# Shaping a minibinder against a Nitrososphaera Roadblock/LAMTOR2 protein

The starting design is a helical minibinder of 76 residues, set against a mostly helical face of its target, a Roadblock/LAMTOR2 domain-containing protein from Nitrososphaera. Every structure and binding outcome here is a computer model's prediction, not a measurement.

Target sequence: MAEAKQFCADVLALDPSIRFAGVADSTGMSVHFVYRDGLVPLLSQEETVKSMLQAVLRSGTRVTLENKLGECAYTLSLYKKVKRVTIPLRPPTTSRPNAILMISLDANVNHDAVIDGKVMPFLQQARLEL

Starting binder: NIEIDEEEVEEIVEVLKEVFEDGDDELAEHLALFAGVKIPKEDDITLDDLKELAEKLIKADPAIYKAVKRLIELNR

Computed backbone of the complex, before any changes:
Amino acid sequence: MAEAKQFCADVLALDPSIRFAGVADSTGMSVHFVYRDGLVPLLSQEETVKSMLQAVLRSGTRVTLENKLGECAYTLSLYKKVKRVTIPLRPPTTSRPNAILMISLDANVNHDAVIDGKVMPFLQQARLEL
Amino acid sequence: NIEIDEEEVEEIVEVLKEVFEDGDDELAEHLALFAGVKIPKEDDITLDDLKELAEKLIKADPAIYKAVKRLIELNR
Repeated sequence: MAEAKQFCADVLALDPSIRFAGVADSTGMSVHFVYRDGLVPLLSQEETVKSMLQAVLRSGTRVTLENKLGECAYTLSLYKKVKRVTIPLRPPTTSRPNAILMISLDANVNHDAVIDGKVMPFLQQARLEL
Repeated sequence: NIEIDEEEVEEIVEVLKEVFEDGDDELAEHLALFAGVKIPKEDDITLDDLKELAEKLIKADPAIYKAVKRLIELNR
């Protein structure tokens, strides 16, 4: 079992409102993701990979602002059918992210409760080897 | 010392346009920071602005160039 895929599965298990968890490194060579059991994805697999790679680029542009704004904790996009969150993953020894975690949530969930209350605390203790 | 393939420039710009398509204010802010230009209005962003952004982004994190190339392949 790939460690990245297990990491995504562990994130998915944090709350039943999490529809999808995926990880992509800064090169785009390592892209892994899982969907909640029984979910019919809104995007195709190719669309999902493309969307994750686009999020890698967006995250990269934000890194250049961090010397002025501080570290980006996460970003949130609110769609009518889904909530999407992108979280920079940072090695413990550096402030520079080397990957992103992308999460999608049910549209009607309190995203602050899930992300701030469950996902971010999990990430403080989890280690992802990429 | 990553050199961007001159023939790829337009494909790289198309990838960047897709990345920032729904974030016009964010794109203008990044152009000002990366390219060293005044913050343009969203309608004033030029191809040259996007080329400069691409070059600076890849210089700041060369690993992202691989993600850009993968996106180019997905668009073909």

The binder's helix 4 runs from the target loop at S26 to G28 across the target's helical residues K50, L53, Q54 and L57. From helix 1, binder E18 forms a salt bridge with target K50, and binder V19 rests against target Q54, L57 and R58. Helix 2 lies over target T61, T64 and L65.

Each step makes substitutions in the parent, the best design so far, and is compared with it. Substituted positions always belong to the binder.

## Step 1: positions 34 and 71

By the model's reckoning, changing F to L at position 34 and L to I at position 71 gives a weaker binder. In the parent, F34 on helix 2 touches target T64, and L71 on helix 4 nestles among target K50, L53, Q54 and L57. The variant cannot be placed reliably. Either losing the ring or moving the branch point at 71 could spoil the fit. The parent stays.

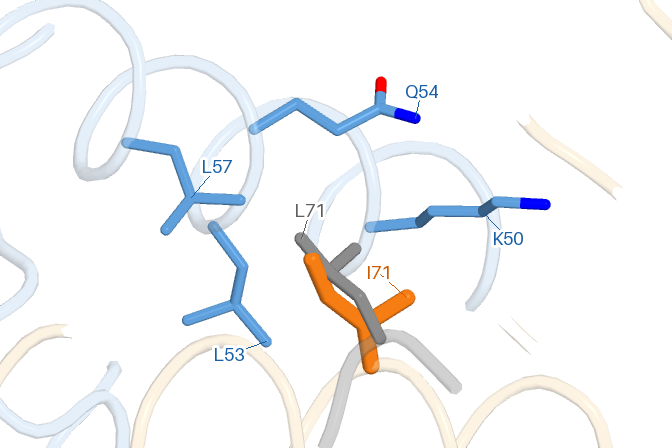
L to I at position 71 near target K50, L53, Q54 and L57, with the old side chain gray, the new one orange and target residues blue. Only one of the repeated predictions is pictured each time, with dashes for its possible hydrogen bonds; the text goes by what most predictions agree on, which may be fewer bonds.

## Step 2: positions 30 and 67

Grafting H to K at position 30 and A to V at position 67 onto the parent improves its predicted grip. On helix 2, H30 hydrogen-bonds to target T61 and touches L65, whereas K30 finds no lasting partner. On helix 4, V67 keeps alanine's backbone hydrogen bond to target T27 and adds packing against T27, L53 and L57. Valine's extra methyl groups plausibly fill a hydrophobic gap, though neither substitution is tested alone. Both carry forward.

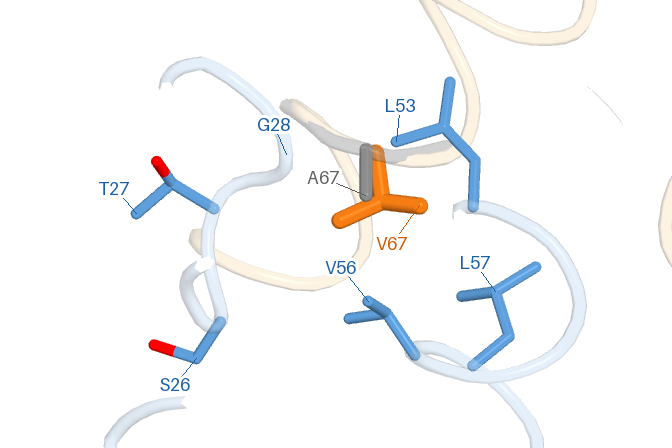
A to V at position 67, with target T27, L53 and L57.

## Step 3: positions 74 and 75

Judged against the parent, the variant with L to Y at position 74 and N to W at position 75 has a looser predicted hold. Near the end of helix 4, the parent's L74 leans on target K50 and N75 hydrogen-bonds to it. With two bulky rings here, the binder's position becomes uncertain, perhaps through crowding or loss of that bond. Neither is kept.

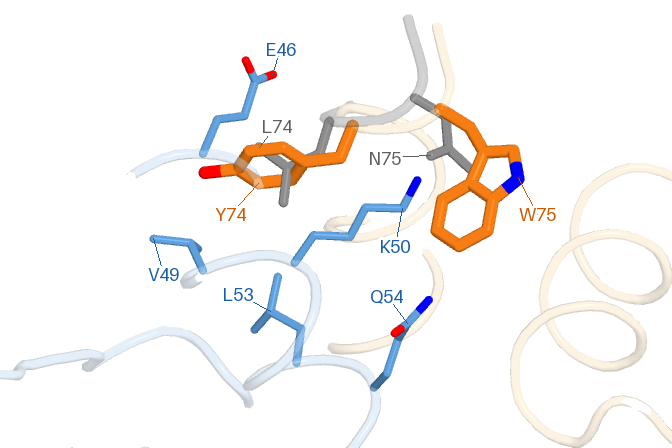
L to Y at position 74 and N to W at position 75, near target E46, V49 and K50.

## Step 4: positions 61 and 71

For D to W at position 61 with L to W at position 71, the predicted change in binding is a large decrease. The first removes the loop carboxylate that pairs with target R96. The second puts a broad ring where leucine fits between target K50 and L57. No dependable complex emerges, and either could be responsible. The parent is retained.

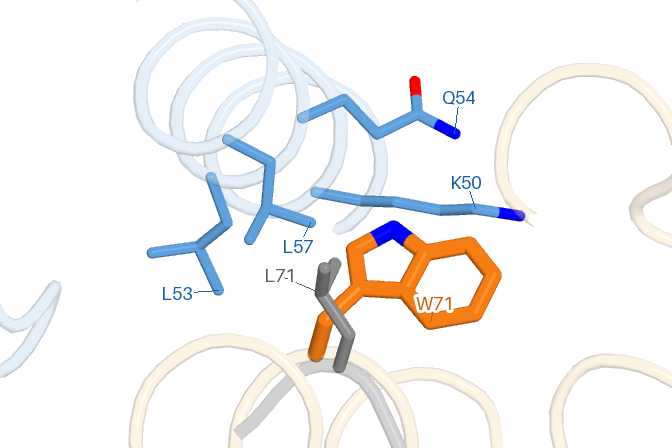
L to W at position 71, with target K50, L53, Q54 and L57.

## Step 5: positions 56 and 63

Think of K to E at position 56 with A to P at position 63 as a large downgrade to predicted binding. K56 on helix 3 has no regular target partner, and A63, at the start of helix 4, only grazes target S26 and T27. The variant has no clear placement, and such sparse contacts do not explain why. The pair is discarded.

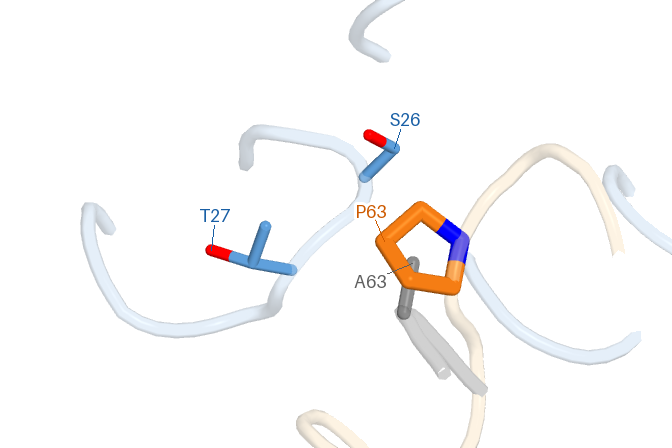
A to P at position 63, beside target S26 and T27.

## Step 6: positions 33 and 70

By the model's reckoning, L to N at position 33 with R to I at position 70 makes a much weaker binder. L33 on helix 2 just brushes target T64. R70 on helix 4 lies along target L53 and hydrogen-bonds to the backbone of G28, a bond isoleucine's side chain cannot make. That loss may explain why the variant is not reliably docked, although a polar residue at 33 could also contribute. The parent stands.

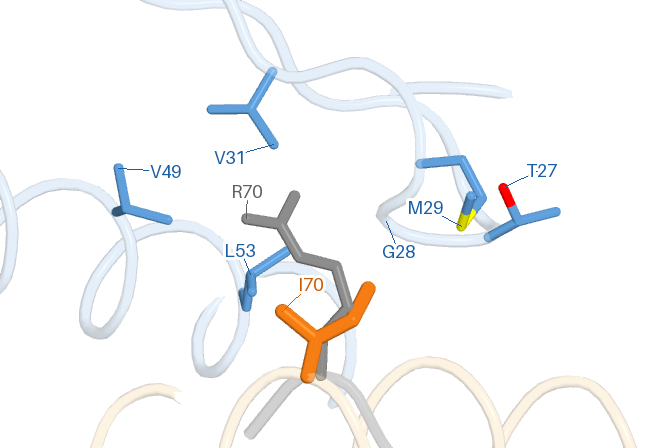
R to I at position 70, near target G28 and L53.

## Step 7: positions 18 and 71

Grafting E to L at position 18 and L to K at position 71 onto the parent greatly loosens its predicted grip. Leucine cannot form E18's salt bridge with target K50, while lysine at 71 brings a positive charge beside that same residue and the nonpolar target L53. The model finds no convincing arrangement, possibly because attraction gives way to repulsion. Both are dropped.

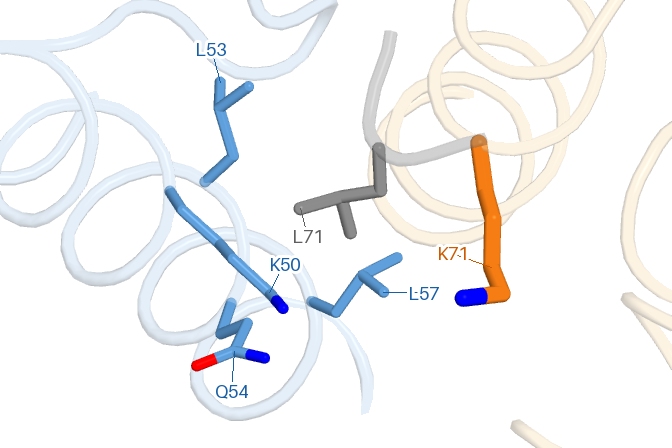
L to K at position 71, laid onto the parent's pose beside target K50, L53, Q54 and L57.

## Step 8: position 63

Judged against the parent, the variant with A to Y at position 63 has a looser predicted hold. Alanine only skims target S26 and T27, yet the larger tyrosine yields no trustworthy complex. This lone substitution suggests that the start of helix 4 has too little room for an aromatic ring. Alanine stays.

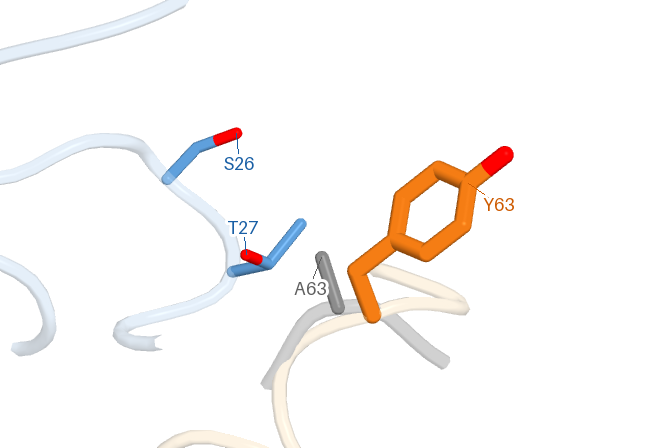
A to Y at position 63, beside target S26 and T27.

## Step 9: position 67

The predicted effect of V to Y at position 67 is a large decrease in binding. Valine sits among target T27, L53 and L57, with its backbone bonded to T27. With tyrosine, the binder has no well-defined position. The space probably holds a small branched group, while a ring would force the surfaces apart. Valine remains.

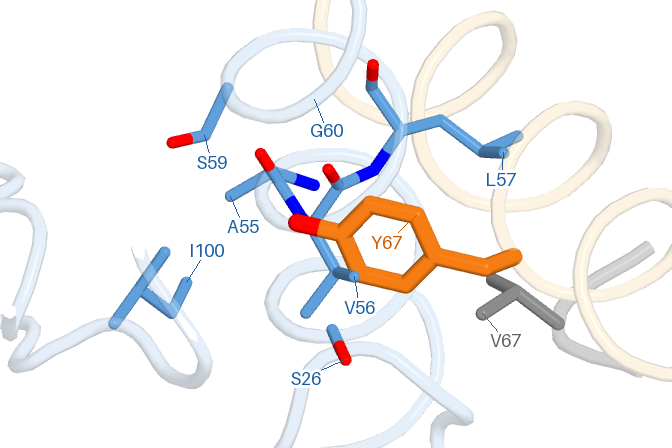
V to Y at position 67, laid onto the parent's pose near target S26, V56, L57 and G60.

## Step 10: positions 17 and 64

Think of K to A at position 17 with I to D at position 64 as a major downgrade to modelled binding. K17 on helix 1 makes no consistent target contact, and I64 on helix 4 lightly touches target L57. The variant's placement is unresolved. Aspartate's short side chain may hold its charge too near that leucine, but the two effects cannot be separated. The parent is unchanged.

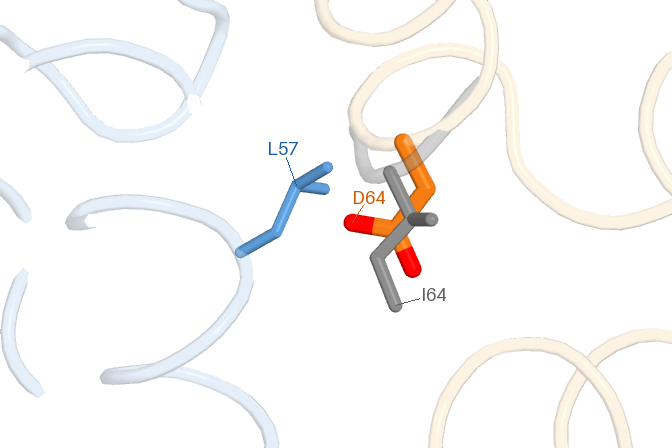
I to D at position 64, next to target L57.

## Step 11: positions 31 and 74

By the model's reckoning, L to I at position 31 with L to M at position 74 makes a stronger binder. Position 31, on helix 2, has no stable target contact before or after. At 74, leucine meets only target K50, while the longer, flexible methionine also reaches E46 and V49, a plausible source of the gain. Elsewhere, binder F34 picks up target G60 and binder A63 settles against target T27, although V67 loses its backbone hydrogen bond. This variant becomes the parent.

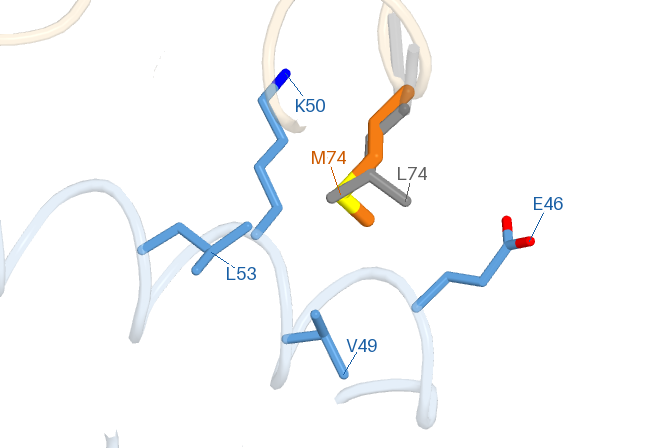
L to M at position 74, with target E46, V49, K50 and L53.

## Step 12: positions 34 and 71

Grafting F to L at position 34 and L to M at position 71 onto the parent sharply loosens its predicted grip. L34 touches target G60 and T61 just as phenylalanine does, and M71 keeps leucine's partners, target K50, L53 and Q54. Binder V67 even regains its backbone bond to target T27. The contacts do not explain the loss, and since step 1 also has leucine at 34, the two positions remain confounded. Neither substitution carries forward.

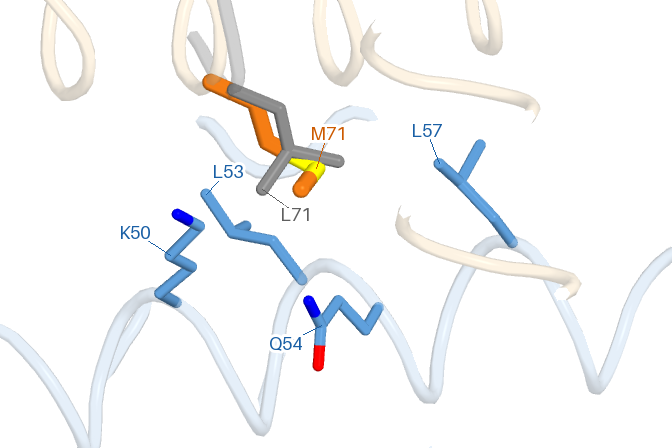
L to M at position 71, among target K50, L53, Q54 and L57.

## Step 13: positions 19 and 72

Judged against the parent, the variant with V to I at position 19 and I to V at position 72 has a looser predicted hold. Position 72 on helix 4 has no persistent target contact either way. I19 still meets target Q54, L57 and R58, but the backbone hydrogen bond to R58 disappears, as does binder F20's contact with it. The added methyl may nudge helix 1 away. The parent is kept.

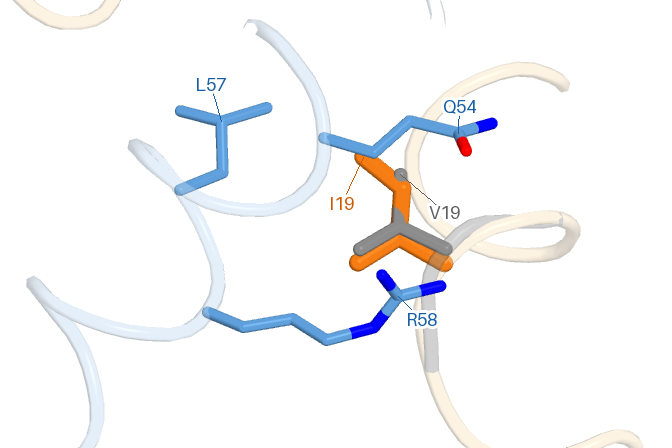
V to I at position 19, with target Q54, L57 and R58.

## Step 14: positions 67 and 74

For V to Y at position 67 with M to V at position 74, the predicted change in binding is a steep decrease, and no reliable complex forms in the model. Tyrosine again replaces the valine lodged among target T27, L53 and L57, which is costly by itself in step 9. Valine at 74 may also fall short of target E46 and V49. Both are rejected.

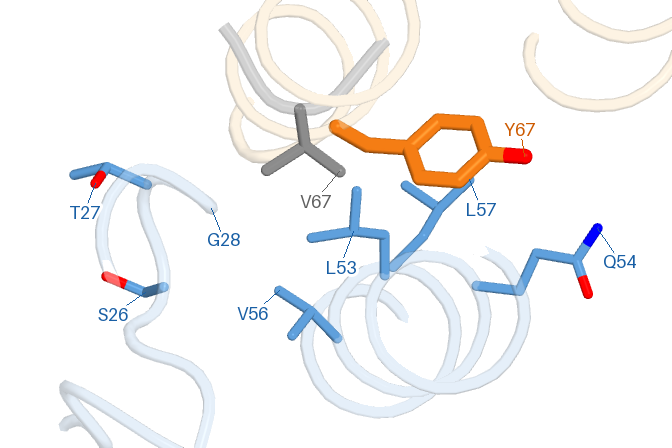
V to Y at position 67, near target T27, L53 and L57.

## Step 15: positions 20 and 33

Think of F to Q at position 20 with L to S at position 33 as a severe downgrade to expected binding. In the parent, F20 on helix 1 covers target R58 and T61, and L33 grazes target T64 and L65. The variant cannot be positioned with confidence. Both replacements are polar and may weaken the interface or the binder's own packing. The parent stays.

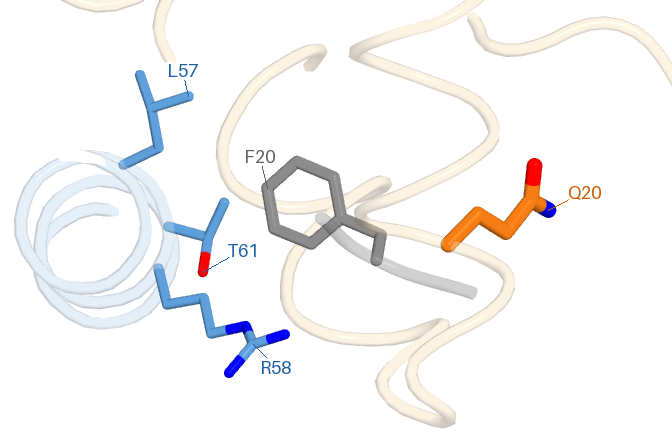
F to Q at position 20, laid onto the parent's pose by target L57, R58 and T61.

## Step 16: positions 18 and 74

By the model's reckoning, E to Y at position 18 with M to V at position 74 gives a far weaker binder, with no settled orientation. Tyrosine lacks the charge that pairs with target K50, and valine lacks methionine's reach across target E46, V49 and K50. The two losses may compound, since both flank the same lysine. Neither is retained.

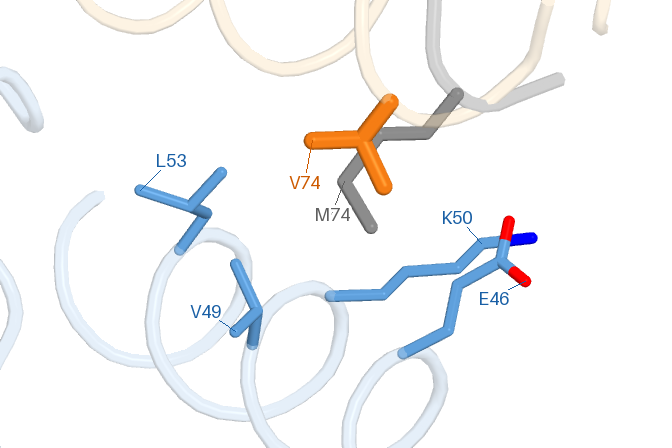
M to V at position 74, with target E46, V49, K50 and L53.

## Step 17: positions 63 and 64

Grafting A to P at position 63 and I to E at position 64 onto the parent greatly improves its predicted grip. P63 adds target S26 to alanine's contact with T27, and E64 lies more fully against target L57 than isoleucine does. Binder F20 gains target L57, and binder K30 and L33 gain target T61. Binder F34 leaves target G60, and the salt bridge from binder D61 to target R96 is lost.

Proline and glutamate both suit a helix's first turn. Unlike the aspartate of step 10, glutamate may be long enough to rest on leucine while keeping its charge exposed. The loss in step 5 evidently reflects proline's context rather than proline alone. Both substitutions carry forward, with the credit unassigned.

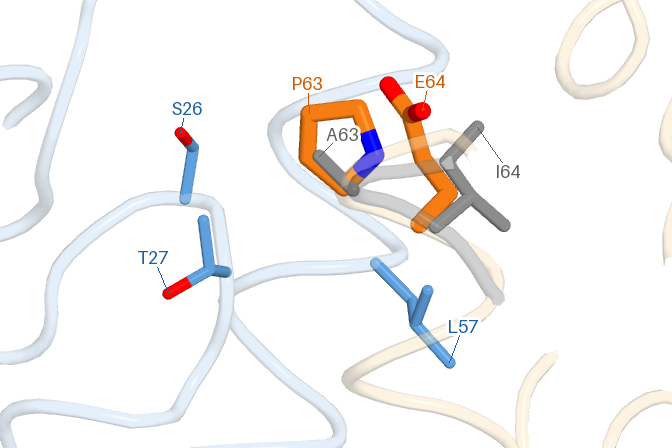
A to P at position 63 and I to E at position 64, with target S26, T27 and L57.

## Step 18: position 62

Judged against the parent, the variant with P to T at position 62 has a firmer predicted hold. Neither side chain, in the loop before helix 4, engages the target consistently, and binder P63 loses its contact with target S26. The contacts do not explain the gain; replacing one of two adjacent prolines may relax the loop. Threonine is kept.

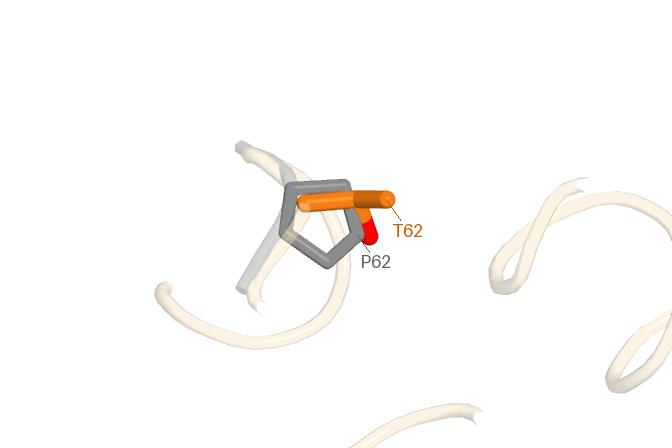
P to T at position 62, with no target residue close enough to be drawn.

## The final design

The best design overall comes from step 18, with a confidently modelled interface and much stronger predicted binding than the start. It carries K30, I31, T62, P63, E64, V67 and M74.

Final binder: NIEIDEEEVEEIVEVLKEVFEDGDDELAEKIALFAGVKIPKEDDITLDDLKELAEKLIKADTPEYKVVKRLIEMNR

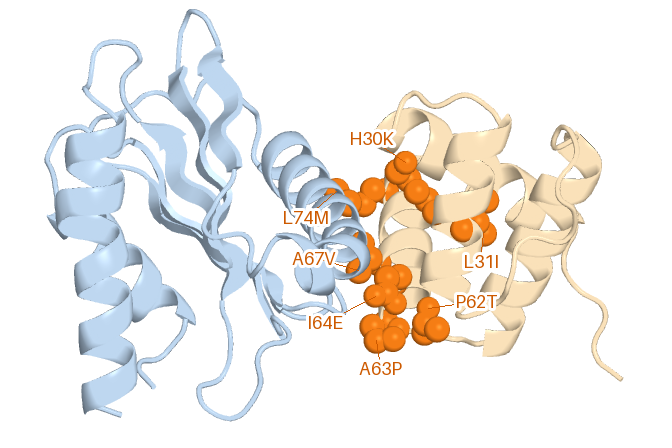
The final complex, with the target pale blue, the binder pale orange and side chains that differ from the start as orange spheres.

## What this target wants

The predictions favor close nonpolar packing along target L53, L57 and T61, led by helix 4. Position 67 suits a small branched side chain between target T27, L53 and L57, with binder V68 alongside. Position 74 suits a long, flexible one that reaches target E46 and V49. Leucine is the best tried at 71, though always replaced alongside another residue. Binder V19, F20, L33 and F34 extend the hydrophobic surface over target L57 and T61.

At the edges, the favored designs keep an acid at 18 and a hydrogen-bonding amide at 75 for target K50, and an arginine at 70 for the backbone of target G28. Leading into helix 4, the predictions prefer threonine, proline and glutamate at 62 to 64.

The clearest thing to avoid is tyrosine at 63 or 67, each of which lowers predicted binding on its own. Paired substitutions also caution against bulky rings at 71, 74 and 75, charge at 71, valine at 74, aspartate at 64, polar residues at 20 and 33, and removing the charges at 18 and 70.